Target, a DUF4352 domain-containing protein from Paenibacillus: MDAAGETVKEEPSKEAATEPAKEEPKEVSNKPGEKFTLGDWEVVLDSFEFDQKVSADMFSSSADEGNKFLILNYTVTNNGKEAKDFTSIIGGVSMKAIFKEEYEYNYTVTMIDGDLGTGSIKPLATKSGFVVIEVPDSVADSKESLVVKLEDKDKAQITLR
Starting binder, a 63-residue minibinder: SLELLQLIRDAARDALKDIQKAFFKFKDENPGDPSLPVITELVDGIGYEIYDFLQYAKEELKQ

This is the structural model for those sequences.
Amino acid sequence: MDAAGETVKEEPSKEAATEPAKEEPKEVSNKPGEKFTLGDWEVVLDSFEFDQKVSADMFSSSADEGNKFLILNYTVTNNGKEAKDFTSIIGGVSMKAIFKEEYEYNYTVTMIDGDLGTGSIKPLATKSGFVVIEVPDSVADSKESLVVKLEDKDKAQITLR
Amino acid sequence: SLELLQLIRDAARDALKDIQKAFFKFKDENPGDPSLPVITELVDGIGYEIYDFLQYAKEELKQ
Repeated sequence: MDAAGETVKEEPSKEAATEPAKEEPKEVSNKPGEKFTLGDWEVVLDSFEFDQKVSADMFSSSADEGNKFLILNYTVTNNGKEAKDFTSIIGGVSMKAIFKEEYEYNYTVTMIDGDLGTGSIKPLATKSGFVVIEVPDSVADSKESLVVKLEDKDKAQITLR
Repeated sequence: SLELLQLIRDAARDALKDIQKAFFKFKDENPGDPSLPVITELVDGIGYEIYDFLQYAKEELKQ
């Protein structure tokens, strides 16, 4: 099922030559509900859903016609020594949905309350919120593989289906 | 009005989304470019200021 493994090999440093031994079929991906570490973060994807719209308080955001939002509901703990956002416009945790091991979709910061791209998290504090990735309806409605890849100092992934 | 604030938030979000897209495209094509760290800080700073503005404006309008 999850053969996706680490495909982000742009940091070409040494994985190509030595990887065969490391890529034995037992590559592990995290699952929803499973706690894992990413850099200084402890991360749990509590749930995910697809929806046309995300709303909180007086603001809402809708996916473009023909698309849906993949809404990733996380609980994250900052084990670092400085306050920081989980995601940001650019510099926080990088996050992509990978469909069928071929198609990539980046996250977006919605500016809606609860979006983890806004709102600093103090050292040793835990916060629950969401990250949004816009995907075509055909991706949202498919049964084919969908994996979320995260990067912040190191890499992690979560198999959604 | 709340309508005006919603329009401003929509415009800002759309602009930041375009900026993010352009940045990641450039980074993919030029991963070692020395401007990447500084531009990252500046763009993230713009995001923080916009969010703070929106939070402040919401509270002012809820009176």

Every structure and every change in binding described here came out of a computer model; none of it was measured at the bench.

## Variant 1: Q6L, D44I, Y48H

Three replacements went into the starting design together: Q6L on helix 1, and D44I and Y48H on helix 2. The variant scored far below the incumbent, which stayed as it was. Before the change, Q6 touched the target's F59 and hydrogen-bonded to the backbone of S60, D44 hydrogen-bonded to the backbone of the target's I89, I90 and G91, and Y48 lay against D85. The model could not place the altered binder reliably, so its new contacts cannot be read. One likely factor is that leucine and isoleucine cannot make the side-chain hydrogen bonds that Q6 and D44 had made.

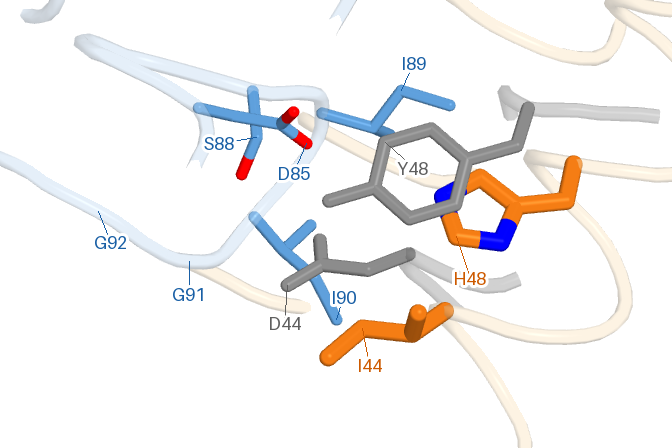
D44I and Y48H in close-up, near the target's D85, S88, I89, I90, G91 and G92; the old side chains are gray, the new ones orange and the target's residues blue. The close-ups each come from a single predicted structure, whose polar contacts are dashed; a bond that most other predictions lack is treated as absent in the text.

## Variant 2: L5F, K17Q

Both replacements sat on helix 1: L5F and K17Q. The score came out level with the incumbent's, so the starting design was kept. F5 still covered the target's F59, as L5 had. K17 had paired its positive charge with the target's E134 and touched T108; Q17 gave up that salt bridge but hydrogen-bonded to T108 and to the backbone of V109. The new polar contacts may have made up for the lost charge pair.

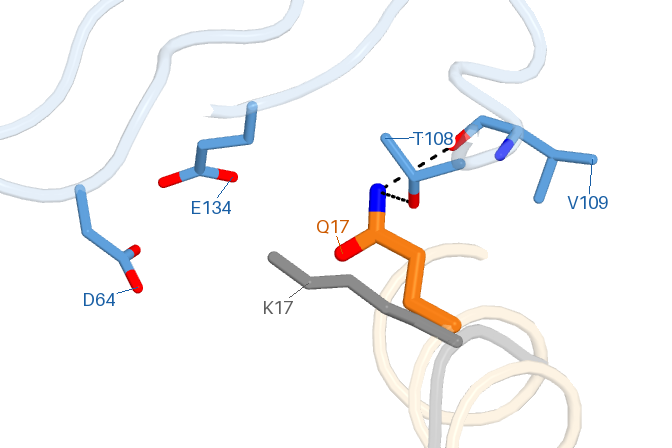
K17Q in close-up, with the target's D64, T108, V109 and E134.

## Variant 3: F23R, L54E, Q55K

This variant combined F23R on helix 1 with L54E and Q55K on helix 2. It was predicted to diminish binding strongly, and the incumbent stood. F23 had rested on the target's I90, whereas R23 only grazed I89. L54 had covered F59 and M111; E54 kept F59 alone. K55 settled on no lasting partner, and the binder shifted on the surface. Charged side chains probably suit these greasy patches poorly, though the three replacements cannot be separated.

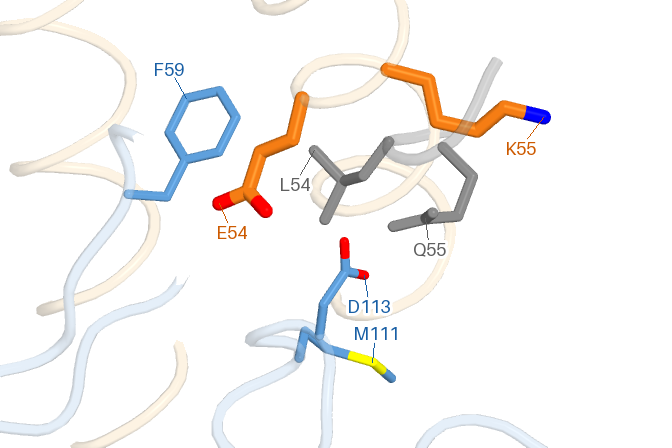
L54E and Q55K in close-up, with the target's F59, M111 and D113.

## Variant 4: L54F, Q55E

Two neighbors on helix 2 were altered, L54F and Q55E. The variant scored above the incumbent and took its place. F54 touched the same two target residues as L54, F59 and M111, but with a larger, aromatic surface, which may have helped. E55 is harder to explain, because it put a negative charge near the target's D113, also negative. Nothing here shows which replacement deserves the credit.

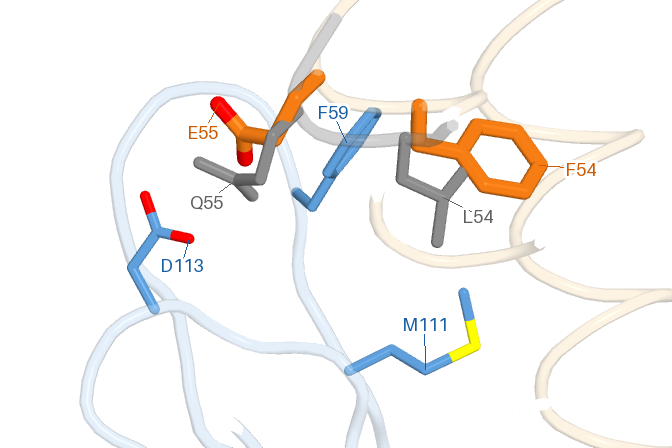
L54F and Q55E in close-up, with the target's F59, M111 and D113.

## Variant 5: T40I, Y48E, Y51F

Next came three replacements on helix 2: T40I, Y48E and Y51F. Together they were predicted to boost binding, and all three were carried forward. I40 kept T40's contact with the target's I90. E48 lost Y48's hydrogen bond to D85 and sat near that like charge, but it touched T118 and hydrogen-bonded to the backbone of G119. The clearest change was at 51: Y51 had only brushed T118, while F51 lay against M111, D113 and T118. Losing the polar hydroxyl may have suited the contact with M111.

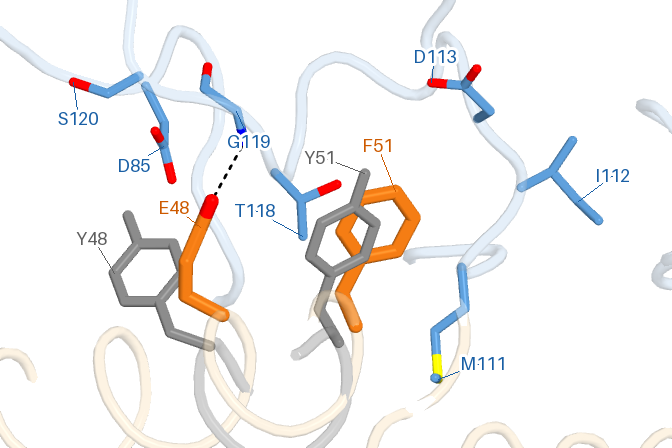
Y51F and Y48E in close-up, with the target's D85, M111, I112, D113, T118, G119 and S120.

## Variant 6: F23V, G45E

F23V on helix 1 was paired with G45E on helix 2. This variant scored above the incumbent and replaced it. V23 was smaller than F23 yet still met the target's I90. Position 45 had no lasting contact with the target before or after. The contacts therefore do not explain the gain, and the two replacements were not tested apart.

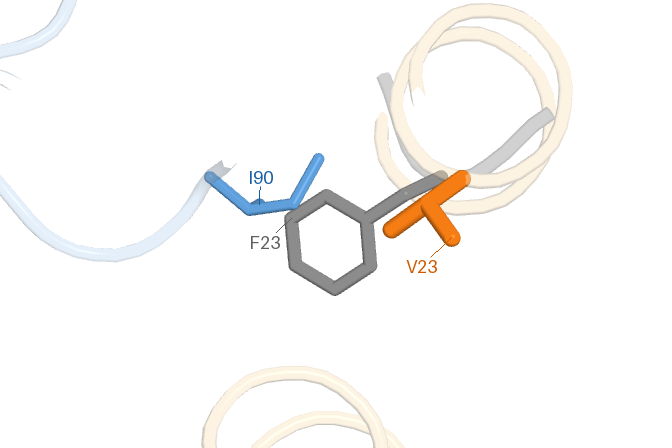
F23V in close-up, with the target's I90.

## Variant 7: R9S, D44G

Here R9S on helix 1 was joined to D44G on helix 2. The score fell far below the incumbent's, and neither replacement was kept. R9 had touched the target's F59 and hydrogen-bonded to S61 and to the backbone of S60, T110 and M111; S9 kept only the F59 contact. G44, with no side chain to offer, lost all of D44's hydrogen bonds to the backbone of I89, I90 and G91. The binder also shifted. Losing so many polar contacts at once is a likely reason.

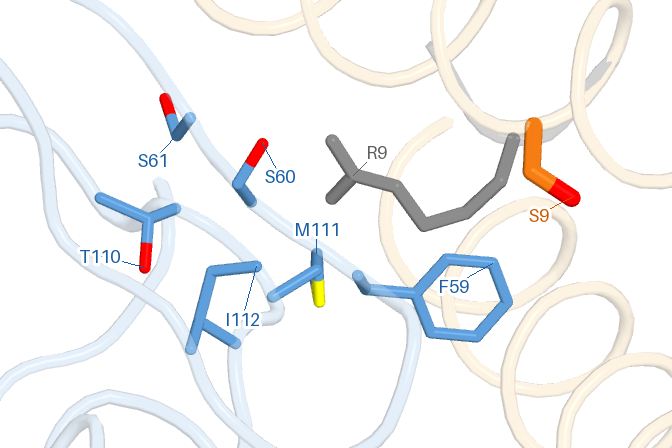
R9S in close-up, with the target's F59, S60, S61, T110, M111 and I112.

## Variant 8: I40L, D44S

Both replacements were on helix 2: I40L and D44S. Binding was predicted to diminish strongly, so the incumbent remained. L40 still rested on the target's I90, much as I40 had. S44 only grazed S88, I89, I90 and G91, without D44's hydrogen bonds to the backbone of the last three. Serine is polar but shorter and uncharged, which may be why it could not stand in for aspartate.

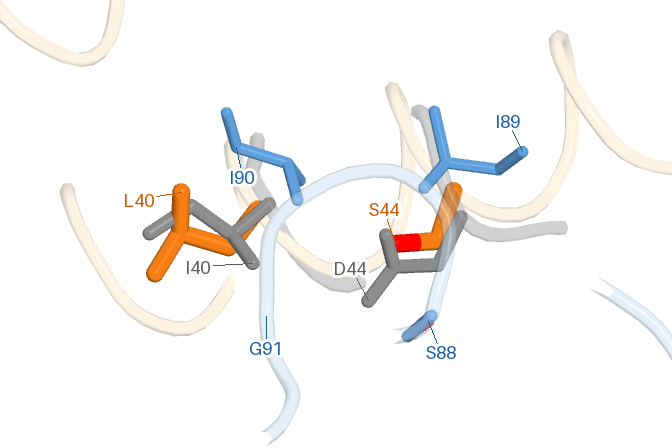
D44S and I40L in close-up, with the target's S88, I89, I90 and G91.

## Variant 9: V23M, E48N

V23M on helix 1 came with E48N on helix 2. The outcome was a near tie, and the incumbent was retained. M23 kept the contact with the target's I90. N48 held on to T118 and the hydrogen bond to the backbone of G119, and it gained one to D85. Removing E48's negative charge beside D85 might have been expected to help, yet no net gain was predicted.

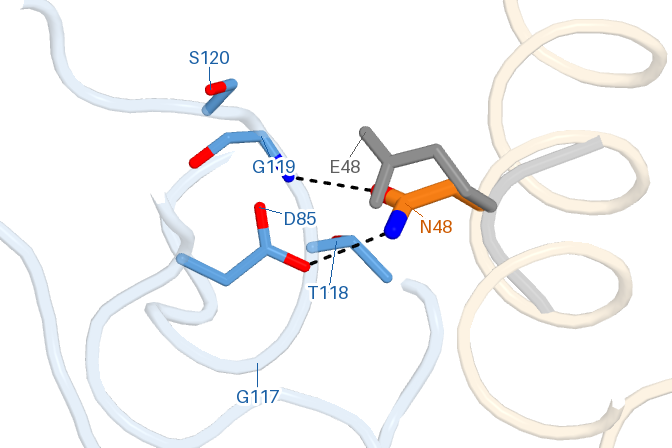
E48N in close-up, with the target's D85, G117, T118, G119 and S120.

## Variant 10: L16W, F24L

Two helix 1 positions changed, L16W and F24L. The variant scored below the incumbent and was dropped. W16 kept the target's I89 and M111 but lost L16's contact with V109. F24 had covered I90, N106 and Y107, while L24 only grazed I90. Leucine's smaller, non-aromatic side chain probably left part of that patch uncovered, though L16W may share the blame.

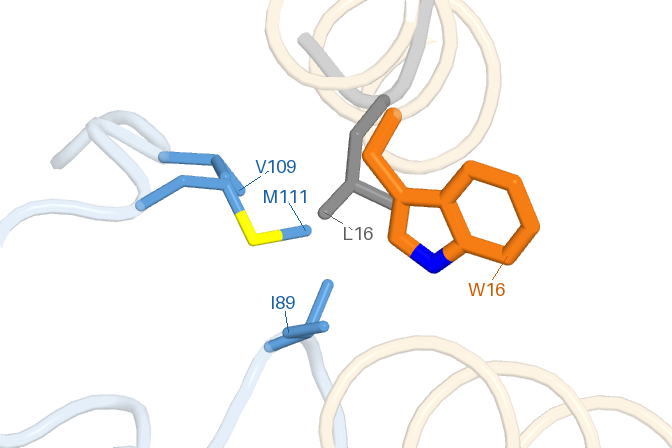
L16W in close-up, with the target's I89, V109 and M111.

## Variant 11: L2V, I50L, K58E

L2V on helix 1 was combined with I50L and K58E on helix 2. Binding was predicted to diminish, and the incumbent held its place. V2 still met the target's M58, but L50 only grazed M111, which I50 had covered. K58 had formed a salt bridge with D57; E58 touched the same target residues, D57, M58 and F59, with a negative charge facing D57's own. That repulsion is a plausible cause, though not an isolated one.

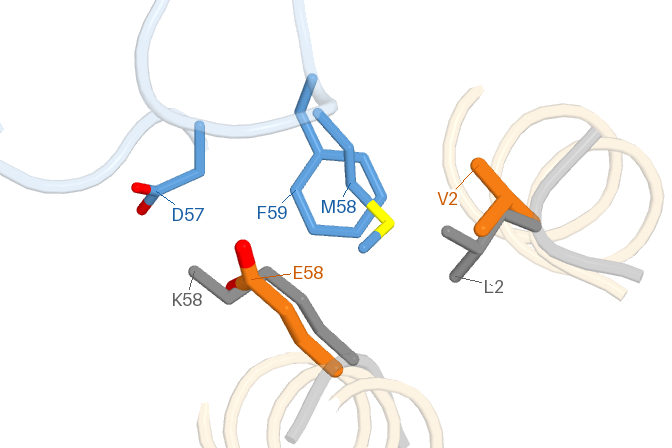
K58E and L2V in close-up, with the target's D57, M58 and F59.

## Variant 12: Q20S, F24R

This variant carried Q20S and F24R, both on helix 1. It scored far below the incumbent. Q20 had hydrogen-bonded to the backbone of the target's I89 and V109 and touched I89, I90, T108 and V109; S20 reached only I90. R24 made hydrogen bonds to the backbone of I89 and Y107 and touched N106, but lost F24's cover of I90. The new polar contacts apparently did not repay what the pair gave up.

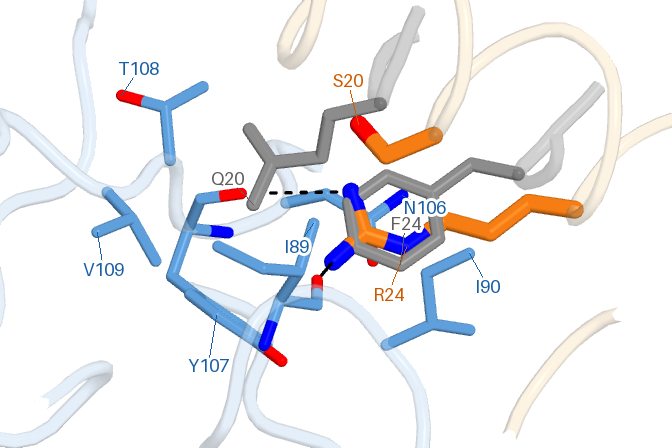
Q20S and F24R in close-up, with the target's I89, I90, N106, Y107, T108 and V109.

## Variant 13: V43I, K58Y

V43I and K58Y were both placed on helix 2. The result scored below the incumbent, which stayed. I43 kept V43's contacts with the target's I89 and I90. Y58 still touched D57, M58 and F59, but an uncharged tyrosine could not keep K58's salt bridge with D57, and that loss may account for the drop.

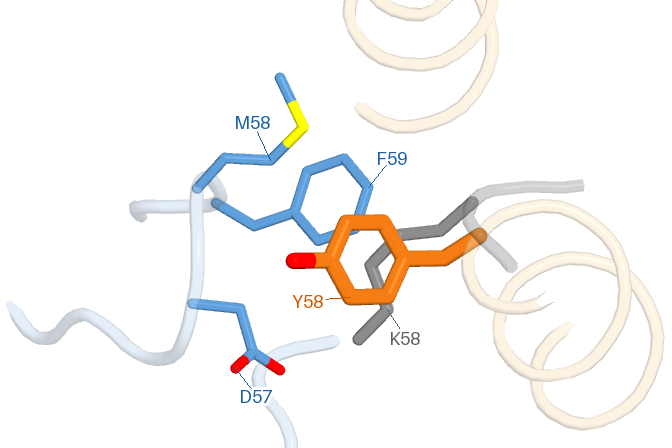
K58Y in close-up, with the target's D57, M58 and F59.

## Variant 14: F54Y, E55D

The neighbors on helix 2 were revisited with F54Y and E55D. The variant scored far below the incumbent. Y54 touched the target's F59 and M111, just as F54 had, and D55 kept a negative charge near D113. Tyrosine's added hydroxyl may fit this greasy spot less well, but the listed contacts do not account for so large a fall.

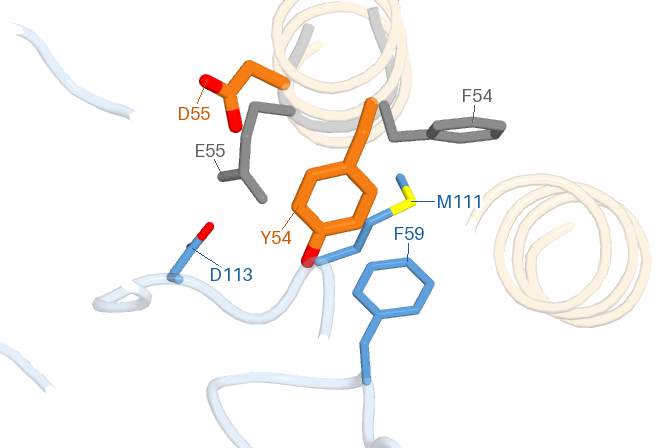
F54Y and E55D in close-up, with the target's F59, M111 and D113.

## Variant 15: A12S, R13N, L16W

Three helix 1 replacements arrived together: A12S, R13N and L16W. Binding was predicted to diminish strongly, and none was kept. A12 had only grazed the target's M111, and S12 had no lasting contact. R13 had touched S61, T110 and M111 and hydrogen-bonded to the backbone of V109; the shorter N13 kept just a hydrogen bond to S61. W16 again lost V109. The reduced reach at 13 is a likely contributor.

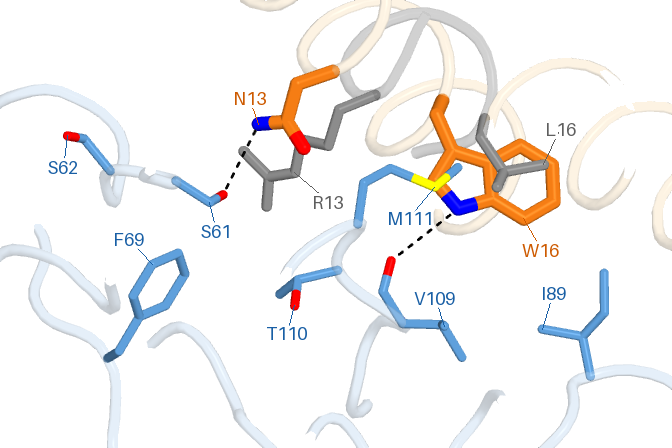
R13N and L16W in close-up, with the target's S61, S62, F69, I89, V109, T110 and M111.

## Variant 16: L16A, K17E

L16A and K17E changed adjacent positions on helix 1. The score dropped far below the incumbent's. A16 kept the target's I89 but lost V109 and M111. K17 had formed salt bridges with D64 and E134; E17 contacted T108 instead, with its negative charge close to E134. A smaller greasy surface and a reversed charge both plausibly hurt, in unknown proportion.

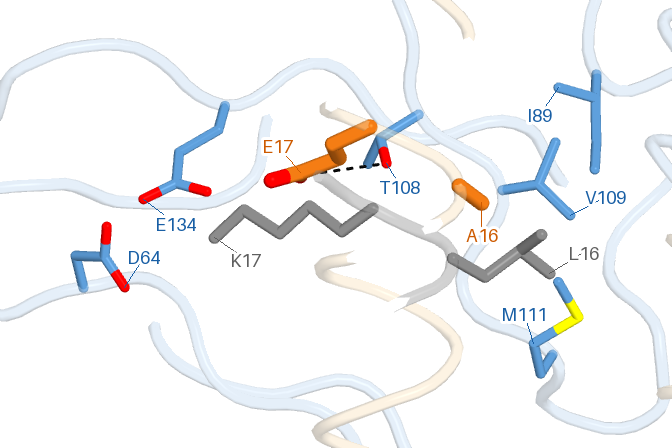
K17E and L16A in close-up, with the target's D64, I89, T108, V109, M111 and E134.

## Variant 17: L16Y, F51N

L16Y on helix 1 was matched with F51N on helix 2. The variant scored far below the incumbent, which was kept. Y16 touched only the target's M111, losing I89 and V109. N51 merely grazed V109 and T110, where F51 had covered M111, D113 and T118. The model also docked the binder differently, so these contacts belong to another arrangement. Polar asparagine is probably a poor substitute for phenylalanine here.

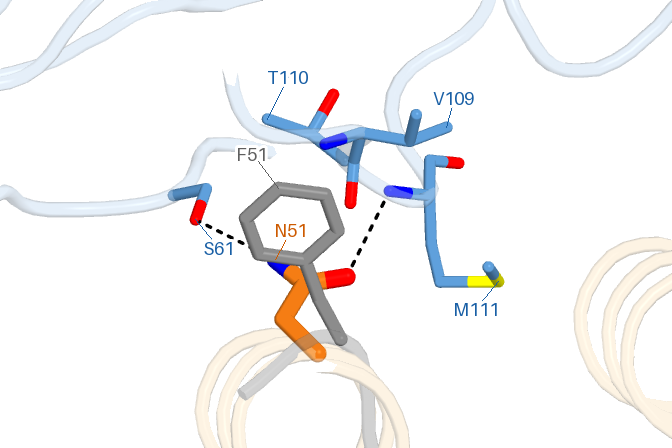
F51N in close-up, the old binder laid onto the new pose, with the target's S61, V109, T110 and M111.

## The design that came out

The incumbent set by variant 6 was never displaced, which makes it the best of the run. It was predicted to bind far better than the starting design, from which it differs by F23V, T40I, G45E, Y48E, Y51F, L54F and Q55E.

Final binder: SLELLQLIRDAARDALKDIQKAVFKFKDENPGDPSLPVIIELVDEIGEEIFDFFEYAKEELKQ

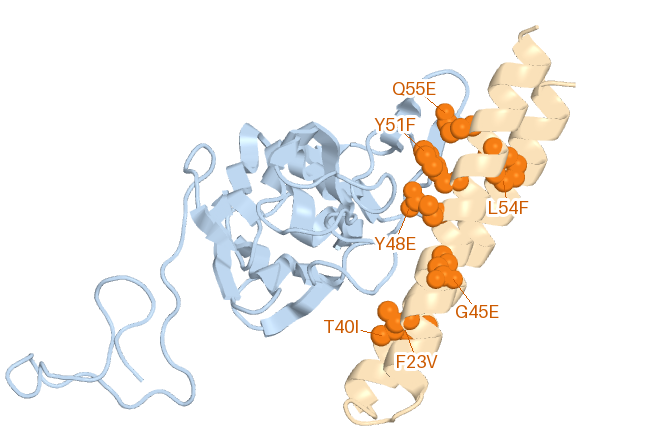
The whole final complex, with the target pale blue, the binder pale orange and the side chains that differ from the start shown as orange spheres.

## What this target wants from a binder

The predictions favor a greasy core flanked by well-placed polar and charged groups. On the binder's helix 2, phenylalanine is favored at 51 and 54, against the target's M111 and its neighbors; asparagine at 51, and glutamate or tyrosine at 54, appeared only in variants that fell far behind. On helix 1, leucine at 16 and phenylalanine at 24 outlasted every alternative tried. Position 23, facing I90, accepted valine or methionine, while arginine there came with a large loss.

Around that core, D44 looks hardest to replace: isoleucine, glycine and serine all came with large losses, and its hydrogen bonds reach the backbone of I89, I90 and G91. R9, R13 and Q20 also offer hydrogen bonds worth keeping. A positive charge is favored at 58, near the target's D57. At 17, lysine or glutamine looks safer than glutamate.

What to avoid, on these predictions, is charge on the greasy patches, short side chains where long ones make hydrogen bonds, and negative charge at 17 or 58. Like charge is not a universal veto, since E48 and E55 sit near target aspartates in the best design. Every variant combined replacements, so each of these lessons is a lead to test one position at a time.